What does a binder need in order to hold this Cupriavidus basilensis protein?

What is the target? It is a glyoxalase/bleomycin resistance protein/dioxygenase from Cupriavidus basilensis, and the sequence used here may be one domain of it.

Target sequence: MEESMGEPFRYRELGYAALTVADLERSISFYRDLIGLELTGRTDGMAFMRCSSDHHNLVLYQGADPGLRRVAFELESRLEVDKAYRHFESRGLQPVEVECEECKALNQGRTFRVKEPASGLTFEFYAEVIQMIRPFTSSLDENRKTWPCSYWRKLV

Where does the binder sit? On a largely nonpolar surface. Strands and nearby loops supply F9, Y11, L68, V71, F73, L121, F123 and F125, while a helix offers F30 and L34 beside the positively charged R26. E116 and R91 add further charge.

What is the starting point? A small, mostly helical protein of 88 residues.

Starting design: MSEEARELVEEGAKVLRSLGFMPSKEDIEEIAKAIAFNRNPAGDPFGDAKAFLSNPAFREIFSEEAVEAFREDFEDFEEALEEYRRRR

Folding the sequences together gives this model.
């Protein structure tokens, strides 16, 4: 079988990961103070952290079952999200649309998720994540302020 | 490359192939890290960091500079946090 059936949709990047954590405040301190991400915002039981102009590159959820919650690919446009949805549907992967209220809470556009059956990992595909006007600011010293995006992506 | 690191990268590639698209080699490596993380969640970022640092396979999928910086930052953060607790 061909390794790929062509490029069914165009992704932009691996945009963010979401984690469930046992102690939200402690995890915020870890990712902000040790890794150097910026806290973009928080709501009940959730925190958004960034290392770029994106609203988030990491999302933290307070919960009783800690672990990797999902890995999310940013696609080039809403049109590409539509194409990706059809692609996964045609492969029998049963994509699940994310409700409009949750997309708004995530500060991003149309979103769907797929659970990969062999690994059990949840993958998310989305477009149009809110871009922050205020430049990213790391808590790390000057020599390491440009690290967090590169460093973070290699550690998540 | 160690056998464990190669297996993680191959598993990442297999996961992405099962979705029917093949992203960059860097993204395959990120998925390999996600697979490894998902298998051994500590539920606490300090435990997760220690698990990552103690696994030689991660040294082969990450740049040496990133591994060293993470180790130094982790040690500094632990010390600072302990000092903060002593002041409370």
């Amino acid at each position: 079988m061909e390794e790929s059936m062509g490029e069914p949709f165009r992704y932009r990047e691996l945009g963010y990961a979401a984690l469930t954590v046992a102690d939200l405040e402690r995890s915020i301190s870890f990712y902000r103070d040790l890794i150097g991400l910026e806290l973009t915002g928080r709501t009940d039981g959730m925190a958004f952290m960034r290392c770029s102009s994106d609203h988030h590159n990491l999302v933290l959820y307070q919960g009783a079952d800690p672990g990797l919650r999902r890995v999310a690919f940013e696609l080039e446009s809403r049109l590409e999200v539509d194409k990706a949805y059809r692609h996964f549907e045609s492969r029998g992967l049963q994509p699940v649309e994310v409700e409009c209220e949750e997309c708004k809470a995530l500060n991003q556009g149309r979103t769907f998720r797929v659970k990969e059956p062999a690994s059990g990992l949840t993958f998310e595909f989305y477009a149009e994540v809110i871009q922050m006007i205020r430049p990213f600011t790391s808590s790390l010293d000057e020599n390491r302020k440009t690290w967090p995006c590169s460093y973070w992506r290699k550690l998540v | 490359m160690s056998e464990e690191a190669r297996e993680l990268v191959e598993e990442g590639a297999k996961v992405l192939r099962s979705l029917g698209f093949m992203p960059s080699k860097e993204d395959i490596e990120e998925i390999a890290k996600a697979i490894a993380f998902n298998r051994n969640p500590a539920g606490d970022p300090f435990g997760d960091a220690k698990a990552f640092l103690s696994n030689p396979a991660f040294r082969e999928i990450f740049s040496e500079e990133a591994v060293e910086a993470f180790r130094e930052d982790f040690e500094d953060f632990e010390e600072a946090l302990e000092e903060y607790r002593r002041r409370r």

How far can the answers be trusted? Structures and outcomes alike are computed, not measured, so every binding effect below is a prediction.

Should I expect F21S, made together with N38L and F62L, to boost binding? In the starting design, F21 lies in a loop against the target's F9, Y11, F73 and F125. N38, on helix 2, touches L68 and L121, and F62, in a loop, has no lasting contact.

No, expect a large decline. The variant has no reliable modelled placement, so there are no new contacts to read. Small, polar serine probably fills the aromatic pocket poorly, though the other mutations may share the blame. The starting design stays the best design so far.

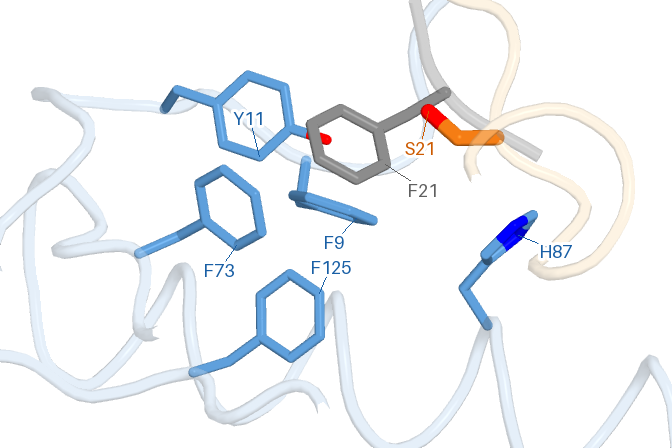
Close-up of F21S near the target's F9, Y11, F73, H87 and F125, with the old side chain gray, the new one orange and the target's residues blue. In every panel, a dashed line is a polar contact in that particular model; the text counts only contacts that most of the models share.

Would F21M, with D73S and E75D, be a gain or a loss for binding to the target? F21 still sits in its aromatic pocket. On helix 5, D73 touches the target's L34 and pairs its charge with R144, while E75 contacts nothing steadily.

A gain, by prediction. M21 keeps all four of F21's contacts, S73 only grazes L34 and W147, and D75 stays free. Elsewhere, the binder's P41 gains G67 and P23 loses Y11. Methionine is nonpolar and flexible, which probably suits the pocket, but the three mutations are not separated. All three carry forward in the new best design so far.

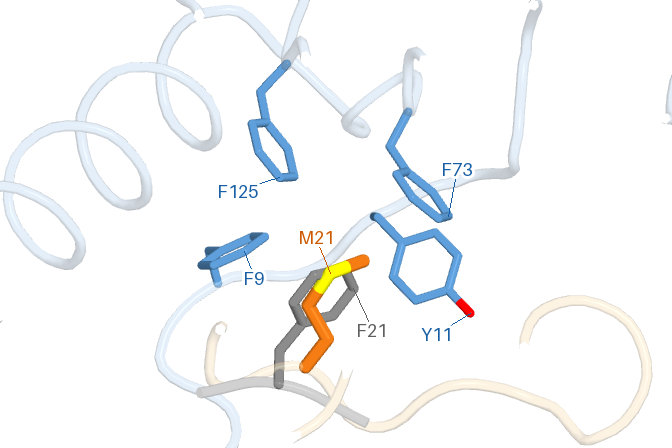
Close-up of F21M with the target's F9, Y11, F73 and F125.

Consider I31D, F37A, F77Y and Y84V. Do they raise, lower, or preserve binding to the target? On helix 2, I31 rests on the target's F73 and F123, and F37 on L19 and L68. On helix 5, F77 meets F30 and L34, and Y84 lies near R26.

They lower it, with a large predicted drop. The model cannot settle on a binding arrangement. A negative charge facing two phenylalanines is a likely problem, but four mutations arrive at once. None is kept.

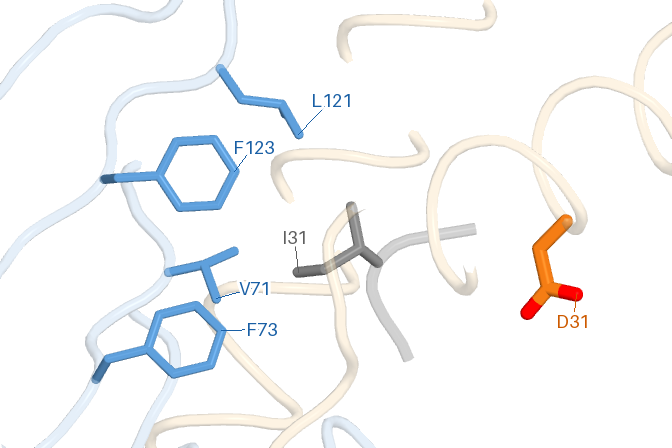
Close-up of I31D laid onto the earlier design's pose, with the target's V71, F73, L121 and F123.

Should I expect M21F, M22L, D44V and F77M to boost binding? M21 fills the aromatic pocket, and its loop neighbor M22 touches the target's E7. D44, also in a loop, forms a salt bridge with R26, and F77 covers F30 and L34.

No, expect a large decline, again without a dependable modelled pose. Valine cannot replace D44's charge opposite R26, which may contribute. Phenylalanine at 21 is acceptable in the starting design, so it is not clearly at fault. The best design so far is unchanged.

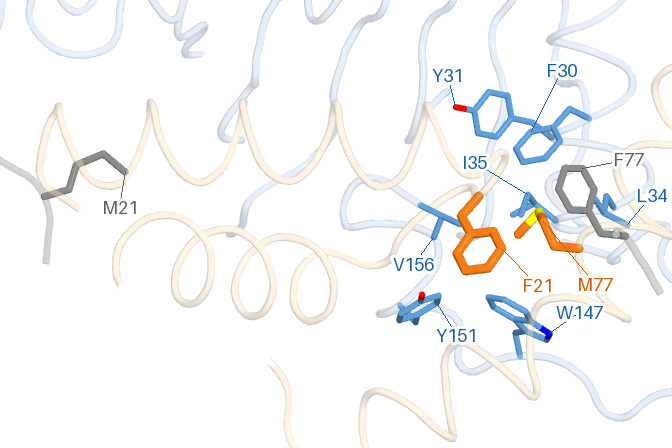
Close-up of M21F and F77M laid onto the earlier design's pose, with the target's F30, Y31, L34, I35, W147, Y151 and V156.

Would L16E, with F62L, A69P and L81M, be a gain or a loss for binding to the target? L16, on helix 1, presses against the target's F73 and F123. F62, in a loop, touches Y151. On helix 5, A69 skims W147 and L81 skims R26.

A loss, and a large one by prediction, with no interface the model can vouch for. Glutamate probably pays a price for placing charge against two aromatic rings, though the group does not isolate it. The mutations are dropped.

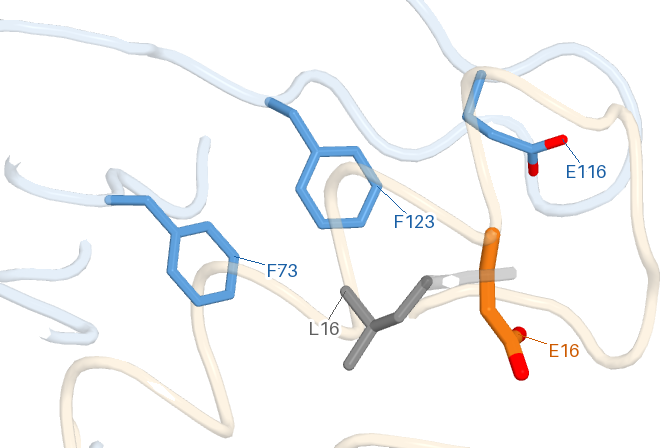
Close-up of L16E laid onto the earlier design's pose, with the target's F73, E116 and F123.

Consider S18E, G20W, M21V and F46W. Do they raise, lower, or preserve binding to the target? S18, on helix 1, makes a backbone hydrogen bond to the target's R91. G20, in the following loop, passes close to P8 and H87. M21 occupies its pocket, and F46, on helix 3, covers R26 and F30.

They lower it, and the predicted fall is large. The binding pose is no longer credible. Tryptophan is far bulkier than glycine, so crowding at 20 is plausible but unproven. The earlier design remains the best so far.

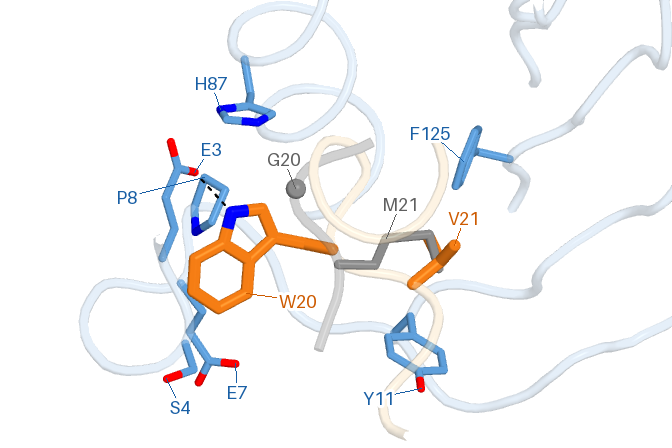
Close-up of G20W and M21V with the target's E3, S4, E7, P8, Y11, H87 and F125.

Should I expect G20P, P23E, D27E and N38F to boost binding? G20 and P23 lie in the loop, near P8 and H87 and near Y11 respectively. On helix 2, D27 hydrogen-bonds to the target's Y11 and also touches F73, while N38 meets L68 and L121.

No, expect a large decline, with the modelled position on the target uncertain. N38F trades a polar side chain for a bulky nonpolar one, a possible cause among four. Nothing carries forward.

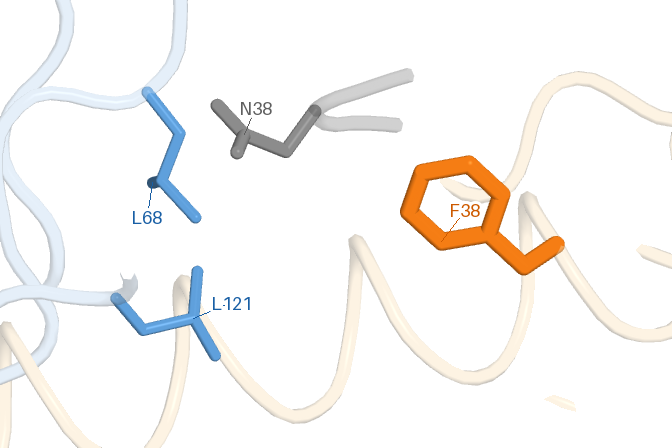
Close-up of N38F laid onto the earlier design's pose, with the target's L68 and L121.

Would M22L, with N38I and D76E, be a gain or a loss for binding to the target? M22 touches the target's E7 from the loop, and N38 touches L68 and L121 from helix 2. D76, on helix 5, has no steady partner.

A loss, predicted to be large, and no firm pose emerges. N38I removes a polar group, which may matter, but the contacts do not settle which mutation does the harm. The best design so far stands.

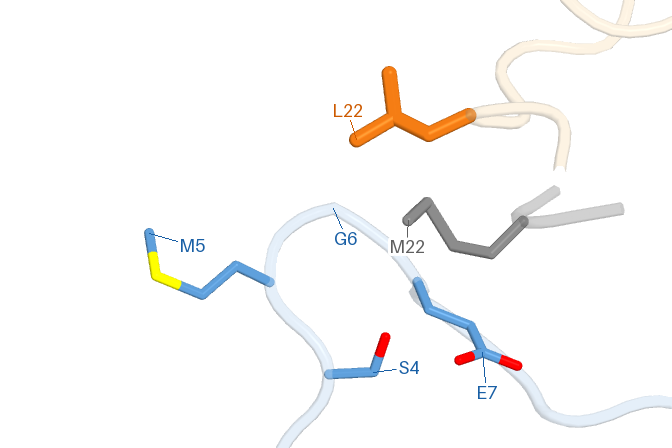
Close-up of M22L laid onto the earlier design's pose, with the target's S4, M5, G6 and E7.

Consider S18R, L19A, A34Y and F46Y. Do they raise, lower, or preserve binding to the target? S18 and L19, on helix 1, make backbone hydrogen bonds to R91 and H87, and L19 also touches F88, E116 and F123. A34, on helix 2, lies lightly by L68 and V71, and F46 covers R26 and F30.

They lower it, with a large drop expected and no contacts that can be trusted. Alanine is smaller than leucine and probably gives up nonpolar contact at 19, although its share is unknown. These mutations are set aside.

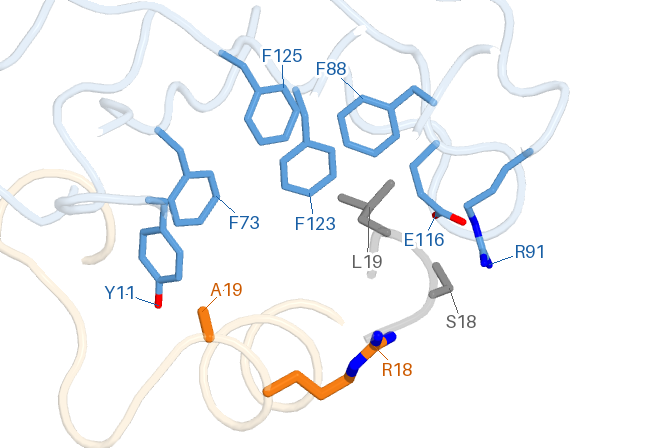
Close-up of L19A and S18R laid onto the earlier design's pose, with the target's Y11, F73, F88, R91, E116, F123 and F125.

Should I expect I31L, A34D and F77N to boost binding? I31 touches the target's F73 and F123, A34 skims L68 and V71, and F77, on helix 5, covers F30 and L34.

No, expect a large decline, with the predicted complex poorly defined. A34D and F77N both bring polarity to nonpolar surroundings, a plausible reason, though neither is tested alone. The best design so far does not change.

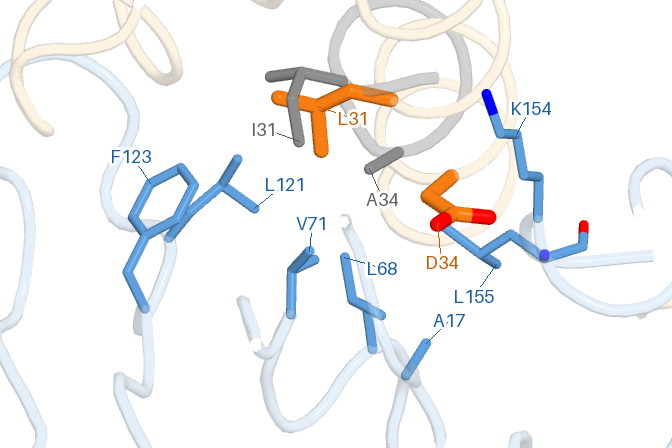
Close-up of A34D and I31L laid onto the earlier design's pose, with the target's A17, L68, V71, L121, F123, K154 and L155.

Would G20I, with E30D, N38F and F46M, be a gain or a loss for binding to the target? G20 runs close to P8 and H87 and E30, on helix 2, touches L14. N38 meets L68 and L121, and F46 lies on R26 and F30.

A loss, and a large one in the prediction, with no clear docking on the target. Isoleucine adds bulk where glycine has none, which may crowd the loop, but the cause is not isolated. All four are discarded.

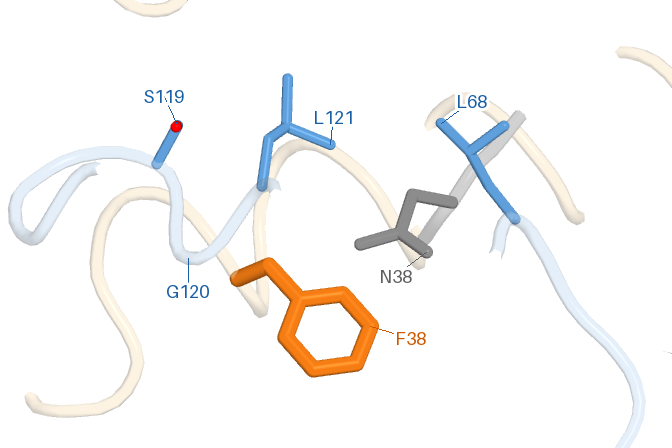
Close-up of N38F laid onto the earlier design's pose, with the target's L68, S119, G120 and L121.

Consider M21L, S73E, F74D and D76E. Do they raise, lower, or preserve binding to the target? M21 sits among F9, Y11, F73 and F125. On helix 5, S73 grazes L34 and W147, while F74 and D76 have no steady contact.

They lower it, by a plain margin in the prediction. This time the pose is readable: L21 keeps only F9, and L16 loses F123. E73 now rests on W147 and E76 comes near it, while D74 stays free. The thinner nonpolar contact around the pocket probably costs more than W147 returns. The variant is not adopted.

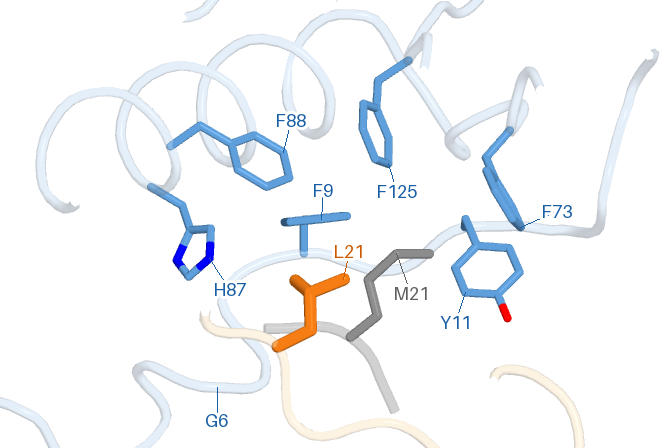
Close-up of M21L with the target's G6, F9, Y11, F73, H87, F88 and F125.

Should I expect A34L, with E26R, F74V and L81Y, to boost binding? A34 only skims L68 and V71. E26, also on helix 2, and F74, on helix 5, touch nothing steadily, and L81 passes near the target's R26.

Yes, a boost is likely, according to the model. The binder's L34 now covers L68, V71 and V156, V74 reaches the target's L34, and Y81 rests on the target's R26. The binder's own R26 stays free. E82 gains a salt bridge with the target's R26, and F77 trades F30 for D33, while M21 loses F9 and E30 loses L14. Larger nonpolar side chains on nonpolar surface probably help, but the credit is shared. All four mutations join the best design so far.

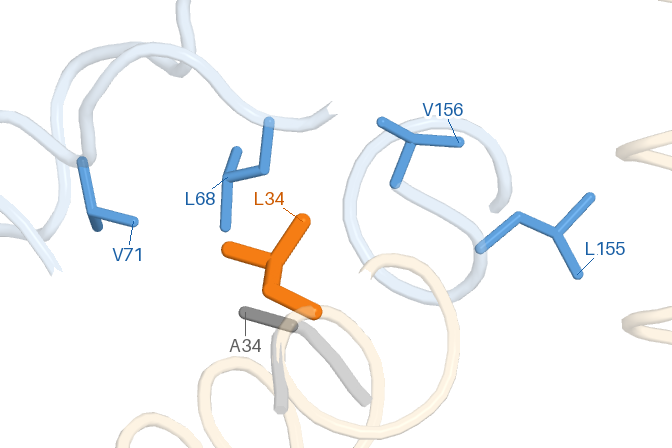
Close-up of A34L with the target's L68, V71, L155 and V156.

Would M22K, with G47A, I61F and R85E, be a gain or a loss for binding to the target? M22 touches the target's E7. G47, on helix 3, and I61, on helix 4, touch nothing steadily. R85, on helix 5, places its positive charge close to the target's R26.

A gain, by prediction. K22 gives up E7 and lies lightly by G6 and Y11, while A47, F61 and E85 make no steady contact. Removing the like charge beside R26 is a reasonable explanation, though not an isolated one. These four are kept as well.

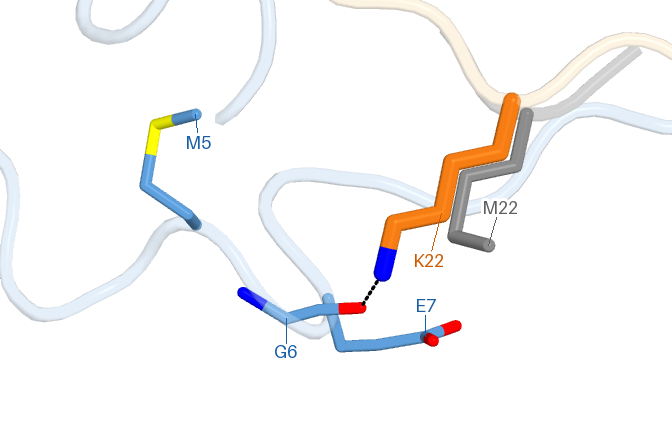
Close-up of M22K with the target's M5, G6 and E7.

Consider A42L, F70M, F77W and E78D. Do they raise, lower, or preserve binding to the target? A42, in a loop, brushes P66. On helix 5, F70 covers I35 and P148, F77 covers S29, D33 and L34, and E78 forms a salt bridge with R26.

They lower it, by a plain predicted margin. L42 still only brushes P66, and the three new helix 5 residues hold nothing steadily. E82 loses its salt bridge with R26, P45 loses R26 and Y81 loses S29, while F46 gains L34. Aspartate is shorter than glutamate and may not reach R26, one likely part of a wider loss. The previous design stays in place.

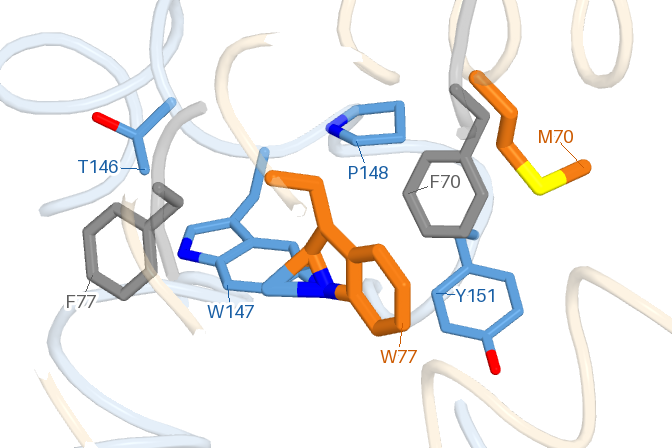
Close-up of F77W and F70M, with the old binder laid onto the new pose and the target's T146, W147, P148 and Y151.

Should I expect V15I, P23A and P41A to boost binding? V15, on helix 1, touches the target's E116 and F123. In loops, P23 lies near Y11 and P41 rests on P66 and G67.

No, expect a large decline, with no pose firm enough to interpret. P41A removes nonpolar surface facing P66, which may contribute, but the contacts do not explain so large a fall from such modest mutations. The variant is rejected.

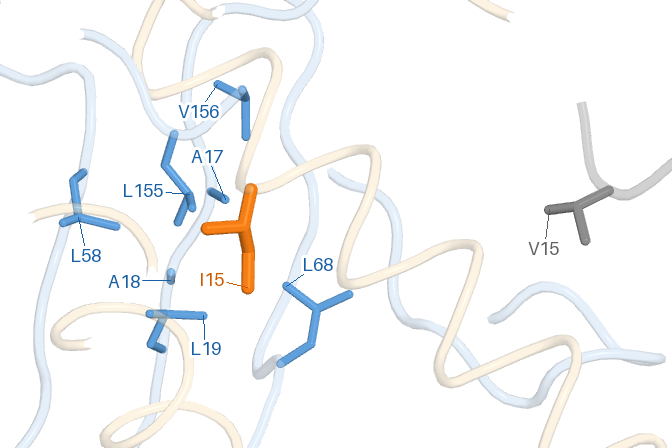
Close-up of V15I laid onto the earlier design's pose, with the target's A17, A18, L19, L58, L68, L155 and V156.

Which design comes out best overall? The one that gains M22K, G47A, I61F and R85E, on top of the two earlier sets of kept mutations. It is predicted to bind far better than the starting design.

Best design: MSEEARELVEEGAKVLRSLGMKPSKRDIEEIAKLIAFNRNPAGDPFADAKAFLSNPAFREFFSEEAVEAFRESVDDFEEAYEEYERRR

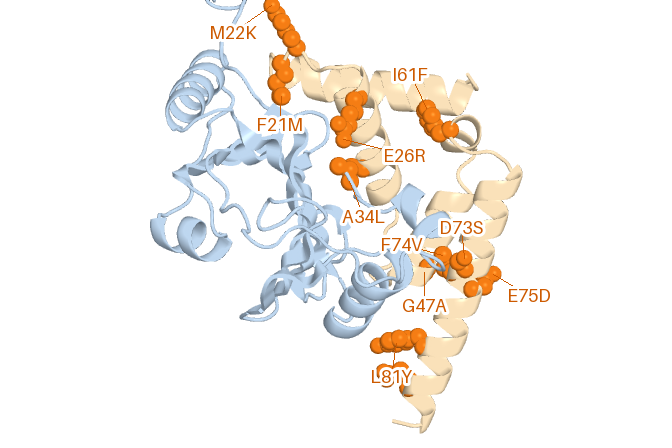
The whole final complex, with the target pale blue, the binder pale orange and the side chains that differ from the start shown as orange spheres.

What does this target want from a binder? The predictions favor nonpolar side chains at 15, 16, 19 and 31, facing F73, F123 and their neighbors. They favor methionine at 21: phenylalanine works in the starting design, but serine, valine and leucine appear only in variants that fall. Leucine at 34 suits L68 and V71, where tyrosine and aspartate come with losses.

Where does polarity belong? At a few specific places. S18 hydrogen-bonds to E116, D27 to Y11, and N38's side chain to the backbone of L68. Leucine, phenylalanine and isoleucine at 38 all come with large predicted losses. D44, E78 and E82 offer negative charge to the target's R26, so positive charge nearby is best avoided.

What else deserves care? Phenylalanine at 46, 70 and 77 covers the target's helix and P148, and every replacement tried there sits in a losing group, other aromatics included. Glycine at 20 and proline at 41 also look worth keeping. Because mutations were always made in groups, these are leanings rather than proven rules for single positions.